# Fitting an antibody to a helical DUF4351 protein

The surface this antibody covers is mostly helical, with aromatic and aliphatic side chains set among charged and polar ones. It belongs to a DUF4351 domain-containing protein from Paracandidimonas soli, and the sequence here may be just one domain.

Target: MLTLPSALAPDFEQATRAIEQEYTMSFVMSFERNAEARGKAEGMLSILQYQLSRKFGALPDWVDTRLKQADTDTLVLWSDRILFADTLEEVFEVRN

Starting antibody Fv: VH: EVQLVESGGGVVQPGRSLRLSCAASGFTISFYPTHWVRQAPGRGLEWVAVIFPRGGSTHYVDSVKGRFTISRDNSKNTLYLQMNSLRAEDTAVYFCASEVVSDGEITHYWGQGTLVTVSS VL: DIQMTQSPSSLSASVGDRVTITCRASQSRELTVNWYQQKPGKAPNLLIFANFFLASGVPSRFSGSGSGTEFTLTISSLQPEDFAAYYCLQLIKYPGTFGQGTRLEIK

Folding the sequences together gives this model.
Amino acid sequence: MLTLPSALAPDFEQATRAIEQEYTMSFVMSFERNAEARGKAEGMLSILQYQLSRKFGALPDWVDTRLKQADTDTLVLWSDRILFADTLEEVFEVRN
Amino acid sequence: EVQLVESGGGVVQPGRSLRLSCAASGFTISFYPTHWVRQAPGRGLEWVAVIFPRGGSTHYVDSVKGRFTISRDNSKNTLYLQMNSLRAEDTAVYFCASEVVSDGEITHYWGQGTLVTVSS
Amino acid sequence: DIQMTQSPSSLSASVGDRVTITCRASQSRELTVNWYQQKPGKAPNLLIFANFFLASGVPSRFSGSGSGTEFTLTISSLQPEDFAAYYCLQLIKYPGTFGQGTRLEIK
């Protein structure tokens, strides 16, 4: 079945989001297990870039620029947003 | 319990087509990025293509663009590679691979590969 | 496209040796790389992802380092099961690109 009926689409979306959240949390857990041997900022930038590329696919060049220029607090903010963001732009957007 | 099994390889003449299949069990293939990677006999690994979850965006190595199509059938939990206009340089073992999470752990699962030989 | 150049292309070493394999990107970019091990006749296995992070089940004698354009895989004390081919891969910019590989042989 290439397309689910409308009545089943919400259940599939919920299961998909649950898997995506576990996927994102697995990177956070891997960061915690491995980060002690690396500088915290270097590891954070590296894992965040990896998470973004795995969740959203090909990363445009502006993402590289934004990641490189961000301080640690901003990187933490973006890593928290990945969990629930539906698009790449939502991770980086300024919120009210 | 997690398994990826490739099939559909064989010997074909240049210009012909083949479709490779990669059947997944133990996880749902559509939830993870899945790739085709090939290795010519006695050579290194070459990344070929990827299909992503959601949206299903795809990317290809330049040498196969316009000739190869990656796709998946979610009802069969199967990844495909349609290979058209095959050339001698496409001769390789073709692996499928997926980045999978289980119990908070990240791992990559690979199939054992299927051989495609393109020769006159 | 980004080319990844591995060095050395082959290496002979003894059990207990420290081994370092290097992968260089053709362009100055913010990249991360994965490292894979492949034994003859087998599919590759992930060792390191995102430059530094051990994949599940990988022994701690494996470590990764690097940023920008130069990345390394280190095996701190070589074991008999580590004699294999090793590959780096970048998947940040598409198309993805592997290094050409390093064959690690017993001395």
């Amino acid at each position: 079945m290439l397309t689910l009926p409308s009545a089943l689409a919400p259940d599939f979306e919920q299961a998909t989001r649950a898997i995506e959240q576990e996927y994102t949390m697995s990177f956070v857990m891997s960061f915690e297990r491995n980060a002690e041997a690396r500088g915290k900022a270097e590891g954070m930038l590296s894992i965040l870039q990896y998470q973004l590329s795995r969740k959203f696919g090909a990363l445009p060049d502006w993402v590289d620029t934004r990641l490189k220029q961000a301080d640690t607090d901003t990187l933490v903010l973006w890593s928290d947003r990945i969990l629930f963001a539906d698009t790449l732009e939502e991770v980086f957007e300024v919120r009210n | 319990e997690v398994q990826l099994v490739e099939s559909g390889g064989g010997v074909v003449q240049p210009g012909r087509s083949l479709r490779l299949s990669c059947a997944a069990s133990g996880f749902t293939i559509s939830f993870y990025p899945t790739h085709w990677v090939r290795q010519a006999p006695g050579r290194g690994l070459e990344w070929v293509a990827v299909i992503f979850p959601r949206g299903g965006s795809t990317h290809y190595v330049d040498s196969v663009k316009g000739r190869f199509t990656i796709s998946r059938d979610n009802s069969k939990n199967t990844l495909y590679l349609q290979m058209n206009s095959l050339r001698a340089e496409d001769t390789a073992v073709y692996f499928c691979a997926s980045e999978v999470v289980s119990d908070g752990e990240i791992t990559h699962y690979w199939g054992q590969g299927t051989l495609v030989t393109v020769s006159s | 496209d980004i080319q990844m150049t591995q060095s050395p292309s082959s290496l002979s070493a003894s059990v207990g040796d420290r081994v370092t394999i290097t992968c260089r990107a053709s362009q100055s970019r913010e990249l991360t790389v994965n490292w894979y091990q492949q034994k003859p006749g087998k599919a590759p296995n992930l060792l390191i992802f995102a430059n530094f992070f051990l994949a599940s089940g990988v022994p701690s004698r494996f470590s990764g380092s690097g940023s920008g354009t130069e990345f390394t895989l280190t095996i701190s004390s070589l074991q008999p099961e580590d004699f294999a081919a090793y590959y780096c891969l970048q998947l940040i910019k598409y198309p993805g690109t592997f290094g050409q590989g390093t064959r690690l042989e017993i001395k």

Nothing here is measured: the structures are predicted, and each change's effect is inferred from how a model rates the interface. Antibody residues are labelled VH or VL, and all others are the target's. Numbering runs sequentially along each chain. Each mutant is compared with the parent, the best design so far.

## 1. VL Glu30

Tryptophan in place of VL Glu30 is predicted to be helpful. The glutamate lies against Lys68 and has a backbone hydrogen bond with Gln49. Tryptophan keeps both and also reaches Glu42 and Leu45, so its broad ring probably buries more surface. This mutant becomes the parent.

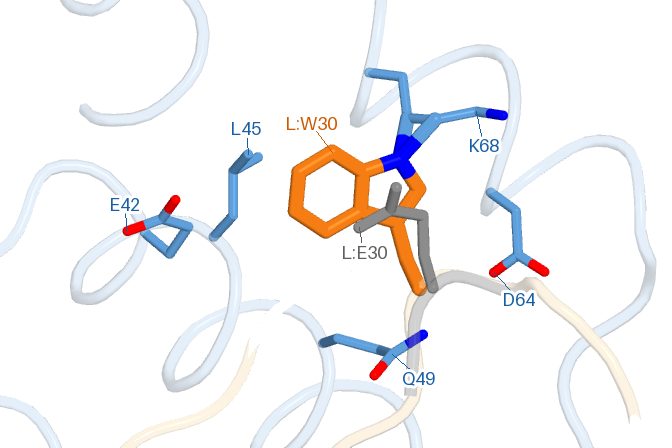
Tryptophan (orange) replaces VL Glu30 (gray) near the target's Glu42, Leu45, Gln49 and Lys68 (blue). Dashes in these pictures mark polar contacts in a single prediction; only those that persist from model to model count as bonds in the text.

## 2. VH Gly104 and Ile106

With serine in place of VH Gly104 and proline in place of VH Ile106, predicted affinity rises. Serine retains a backbone hydrogen bond with Arg33 and adds contact with Met29, while proline covers Ser26 and Phe27 as isoleucine does. Either could help by stiffening the loop. Both are carried forward.

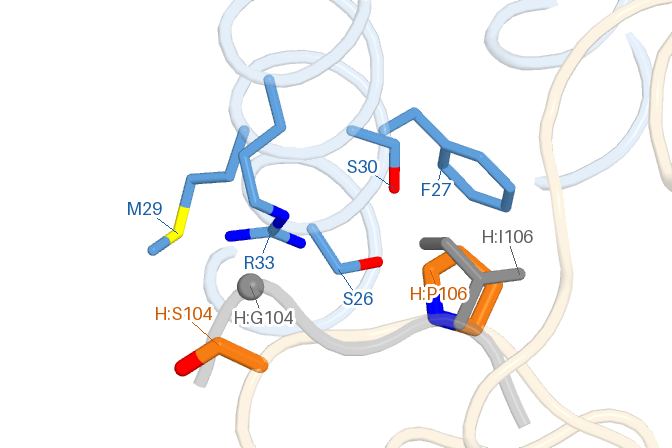
VH Ser104 and VH Pro106 with Ser26, Phe27, Met29 and Arg33.

## 3. VH Tyr32 and Ser104

Arginine in place of VH Tyr32, with threonine in place of VH Ser104, scores far below the parent. The antibody can no longer be placed reliably. The parent's tyrosine rests on Ile19 and Tyr23, a greasy patch that may suit a charge poorly, though the threonine near Met29 could also contribute.

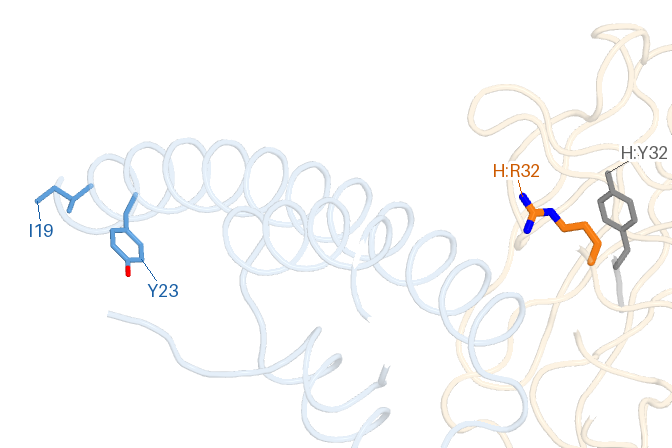
Arginine in place of VH Tyr32, with Ile19 and Tyr23.

## 4. VH Pro106 and VL Phe53

Serine in place of VH Pro106 and tyrosine in place of VL Phe53 send computed binding sharply down. Serine lets go of Ser26 and Phe27, and neighboring VH Glu105 loses its salt bridge to Arg33. Tyrosine keeps Ile47 and hydrogen-bonds to the Gly43 backbone, but gives up Ser30, Phe31, Asn34 and Ala37. The new bond seems a poor trade for the lost packing.

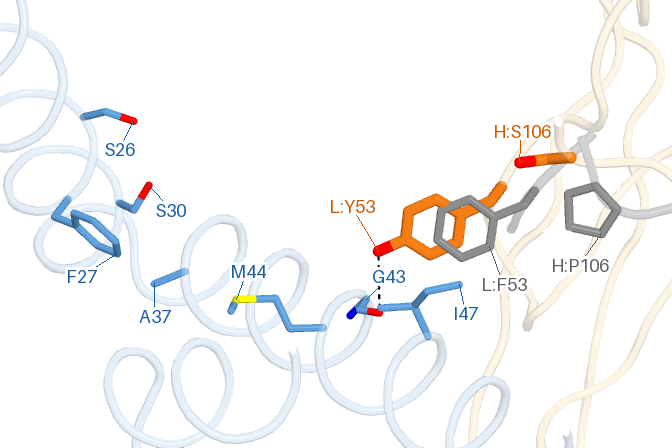
VH Ser106 and VL Tyr53 with Ser26, Phe27, Gly43 and Ile47.

## 5. VH Arg54 and Pro106

Glycine in place of VH Arg54 plus isoleucine in place of VH Pro106 is computed to be very unfavorable. No dependable binding arrangement emerges. Glycine cannot make the arginine's salt bridge to Glu20, and isoleucine may loosen the loop over Phe27. Since earlier designs tolerate that isoleucine, it is unlikely to be the whole cause.

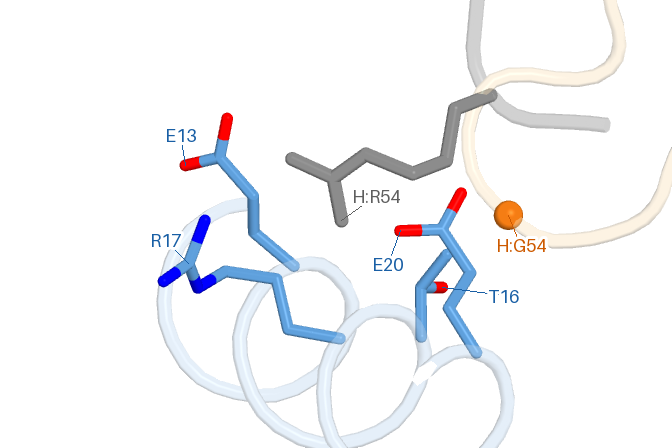
Glycine in place of VH Arg54, with Glu13, Arg17 and Glu20.

## 6. VH Phe31 and VL Phe52

This mutant has glycine in place of VH Phe31 and histidine in place of VL Phe52, and predicted affinity falls steeply. In the parent, the VH ring covers Phe12, Thr16 and Ile19, and the VL ring lies along Glu42, Gly43 and Ser46. Losing hydrophobic cover is a plausible cause, but the new complex is too uncertain to check.

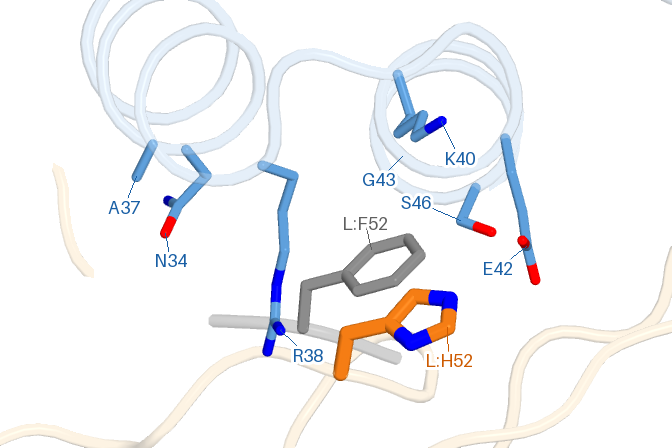
Histidine in place of VL Phe52, with Asn34, Glu42, Gly43 and Ser46.

## 7. VH Pro33, VL Leu91 and Tyr94

Methionine in place of VH Pro33, tryptophan in place of VL Leu91 and alanine in place of VL Tyr94 are together predicted to be very harmful. The parent's proline touches Tyr23, and both VL residues hydrogen-bond with the target's Arg54, the leucine through a backbone bond. The mutant has no convincing fit, perhaps because it adds bulk at two sites while removing the tyrosine's bond.

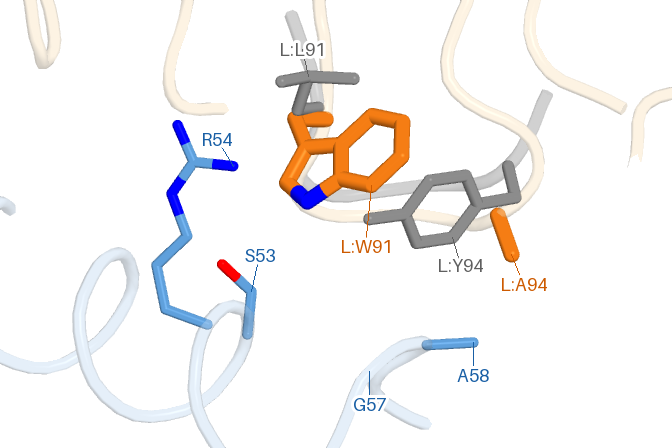
VL Trp91 and VL Ala94 with the target's Arg54 and Ala58.

## 8. VH Val101 and VL Phe53

With leucine in place of VH Val101 and glutamate in place of VL Phe53, computed binding goes down a long way. Leucine keeps Tyr23 but trades Ser26 for Glu22. Glutamate hydrogen-bonds to Ser30 and Asn34 and pairs with Arg33, yet leaves Phe31 and Ala37, while VH Glu105 loses its own bridge to Arg33. The polar gains may not repay the cost of putting a charge against Ile47.

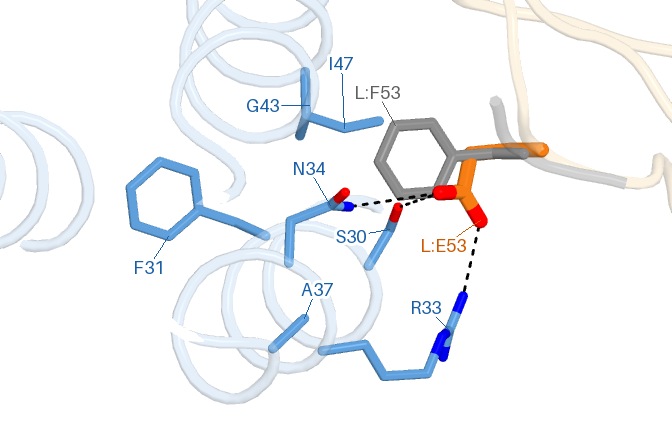
Glutamate in place of VL Phe53, with Ser30, Arg33, Asn34 and Ile47.

## 9. VH Phe52 and VL Phe53

Aspartate in place of VH Phe52 and isoleucine in place of VL Phe53 score well below the parent. The predicted placement is unreliable. Aspartate removes a ring lying against the target's Arg54 and Gly57, and isoleucine, though hydrophobic, may be the wrong shape to span Phe31 and Ile47.

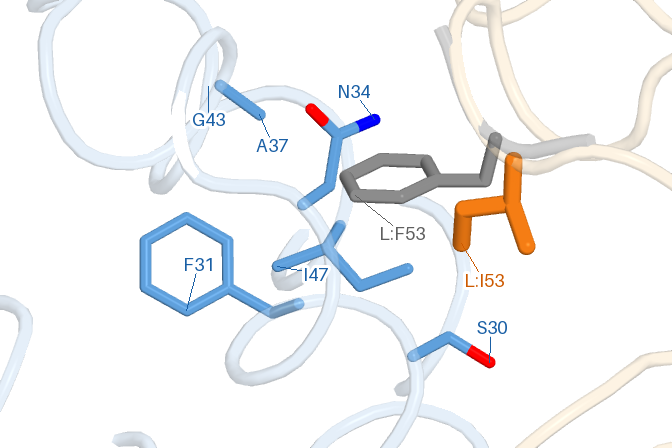
Isoleucine in place of VL Phe53, overlaid on the parent's pose with Phe31, Asn34 and Ile47.

## 10. VL Phe49

Lysine in place of VL Phe49 is computed to be strongly unfavorable. The parent's framework ring sits against Phe27, Ser30 and Tyr50, and this change alone leaves the complex ill-defined. That aromatic patch probably offers a buried positive charge little compensation.

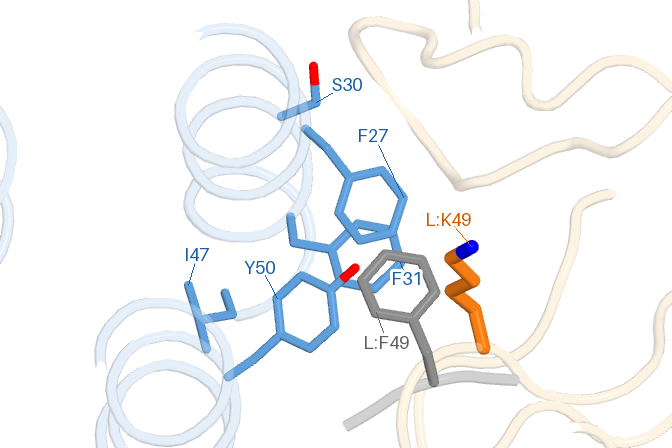
Lysine in place of VL Phe49, with Phe27, Ser30 and Tyr50.

## 11. VH Arg54, VL Trp30 and Leu31

Put glycine in place of VH Arg54, leucine in place of VL Trp30 and isoleucine in place of VL Leu31, and predicted affinity falls. The Glu20 salt bridge disappears. The new leucine keeps Gln49 and Lys68 but exchanges Leu45 and Ser46 for Asp64 and Leu67, while VL position 31 only grazes Gln49 either way. The lost bridge and lost ring are the likelier causes.

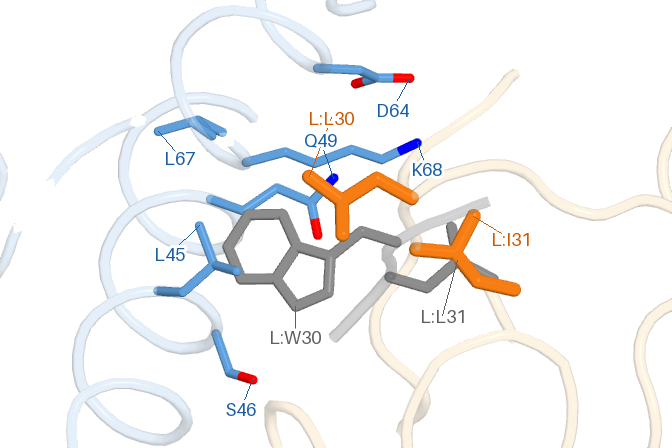
VL Leu30 and VL Ile31 with Leu45, Gln49, Leu67 and Lys68.

## 12. VL Thr32, Ala50 and Phe53

Isoleucine in place of VL Thr32, with leucine in place of both VL Ala50 and VL Phe53, is predicted to be severely harmful. Lacking a trustworthy structure, we can only reason from the parent. Isoleucine has no hydroxyl to offer Gln49, one leucine may crowd Tyr50, and the other removes the ring beside Phe31.

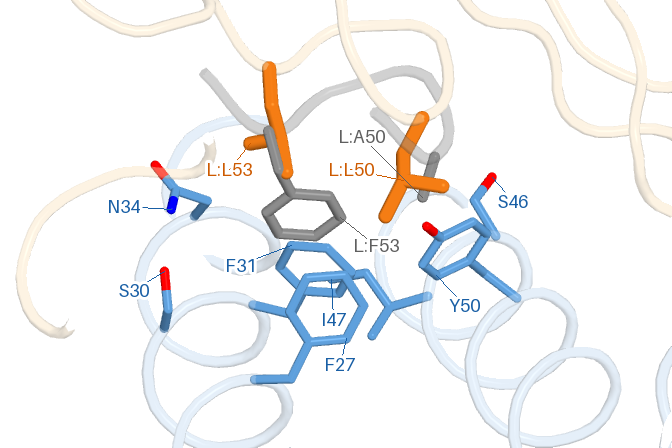
VL Leu50 and VL Leu53 with Phe31, Ile47 and Tyr50.

## 13. VH Ser57

Glutamine in place of VH Ser57 is predicted to be harmless, scoring about level with the parent. Serine has no consistent target contact, whereas glutamine hydrogen-bonds to the backbone of Phe56 and Ala58. Such bonds may merely replace ones made with water. The parent keeps its serine.

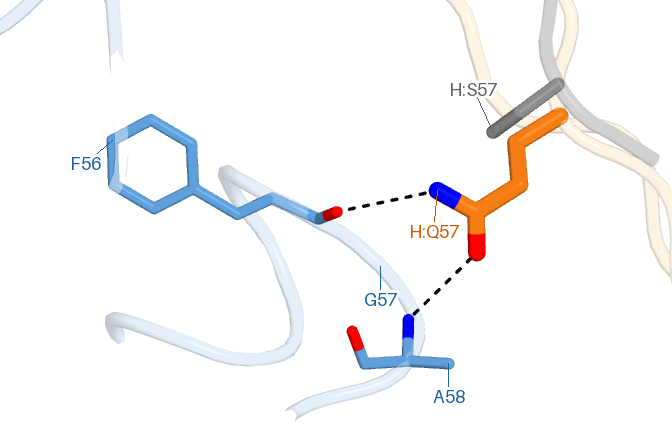
Glutamine in place of VH Ser57, with Phe56, Gly57 and Ala58.

## 14. VH Thr34 and Val100, VL Leu91

With serine in place of VH Thr34, glycine in place of VH Val100 and alanine in place of VL Leu91, computed binding goes up. Their own contacts do not explain it: as before, the first has no stable partner, the second brushes Tyr23, and the third has a backbone hydrogen bond with the target's Arg54.

Elsewhere, VH Glu105 gains contact with Met29 and Ser30, and VH His108 hydrogen-bonds to Tyr50, although some contacts go, including the salt bridge from VL Arg29 to Asp64. Smaller side chains may let the loops settle differently. All three changes enter the parent.

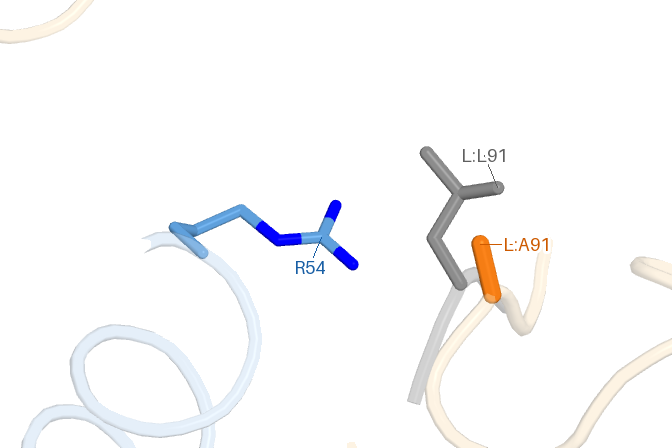
Alanine in place of VL Leu91, with the target's Arg54.

## 15. VH Val101

Threonine in place of VH Val101 scores far below its parent. It keeps Tyr23 but loses Ser26, and the contacts just gained by VH Glu105 and VH His108 vanish, while other VH residues pick up Phe12 and Tyr23. Threonine and valine are nearly the same shape, which suggests that polarity is the problem.

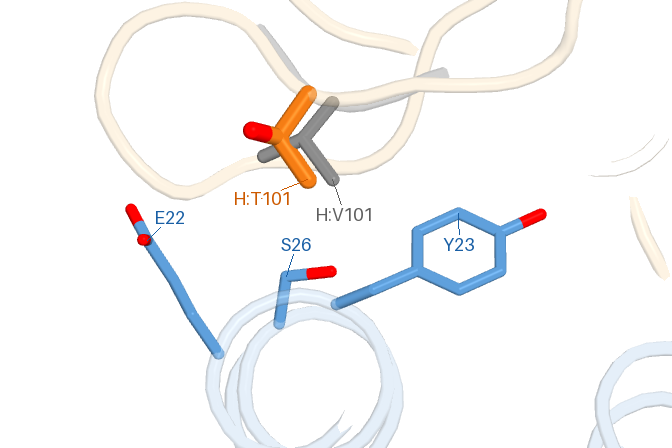
Threonine in place of VH Val101, with Glu22, Tyr23 and Ser26.

## 16. VH Glu99, VL Ser56 and Ile92

Aspartate in place of VH Glu99, threonine in place of VL Ser56 and leucine in place of VL Ile92 make predicted affinity fall sharply. The model finds no credible arrangement. In the parent, the glutamate bonds to Tyr23 and the target's Arg54, the isoleucine leans on Tyr50, and the serine only skims Arg33. Shorter reach or altered branching could spoil the fit.

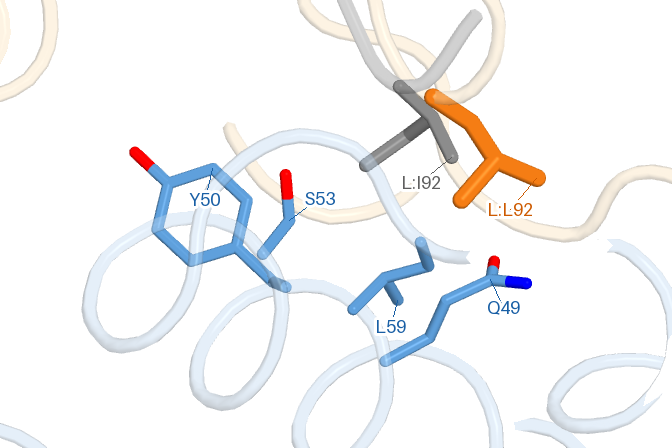
Leucine in place of VL Ile92, with Gln49, Tyr50 and Ser53.

## The resulting design

Mutant 14 is the best overall, with computed binding far above the start. It carries VH Ser34, VH Gly100, VH Ser104, VH Pro106, VL Trp30 and VL Ala91.

Final sequence: VH: EVQLVESGGGVVQPGRSLRLSCAASGFTISFYPSHWVRQAPGRGLEWVAVIFPRGGSTHYVDSVKGRFTISRDNSKNTLYLQMNSLRAEDTAVYFCASEGVSDSEPTHYWGQGTLVTVSS VL: DIQMTQSPSSLSASVGDRVTITCRASQSRWLTVNWYQQKPGKAPNLLIFANFFLASGVPSRFSGSGSGTEFTLTISSLQPEDFAAYYCLQAIKYPGTFGQGTRLEIK

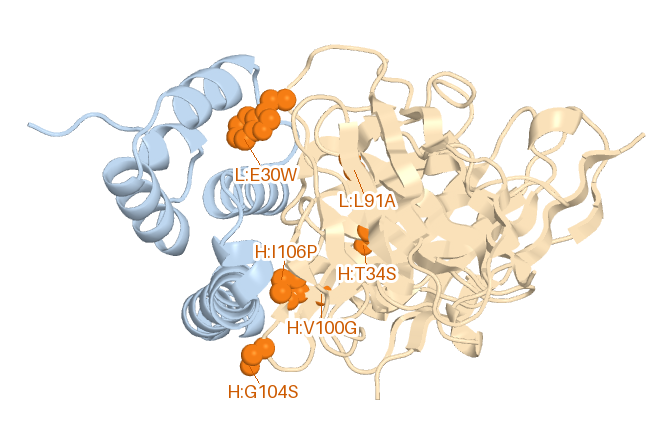
The final complex, with the target pale blue, the antibody pale orange and the changed side chains as orange spheres.

## What this target wants

The predictions favor hydrophobic cover on the helices. Single changes give the clearest evidence: phenylalanine at VL 49 against Phe27 and Tyr50, valine at VH 101 against Tyr23 and Ser26, and tryptophan at VL 30 by Leu45. Phenylalanine also looks preferred at VL 53, where every replacement scores far lower, though always alongside other changes.

Combined changes suggest keeping the rings at VH 31, 32 and 52 and VL 52 and 94. They also support keeping polar partners: VH Arg54 for Glu20, VH Glu99 for the target's Arg54, VH Glu105 for Arg33 and VL Thr32 for Gln49. Serine at VH 104 with proline at VH 106 is favored as a pair, and smaller residues at VH 34, VH 100 and VL 91 as a group.

The predictions argue against putting charges or hydroxyls at the nonpolar contacts, giving up packing for extra hydrogen bonds, or assuming that a conservative change is safe.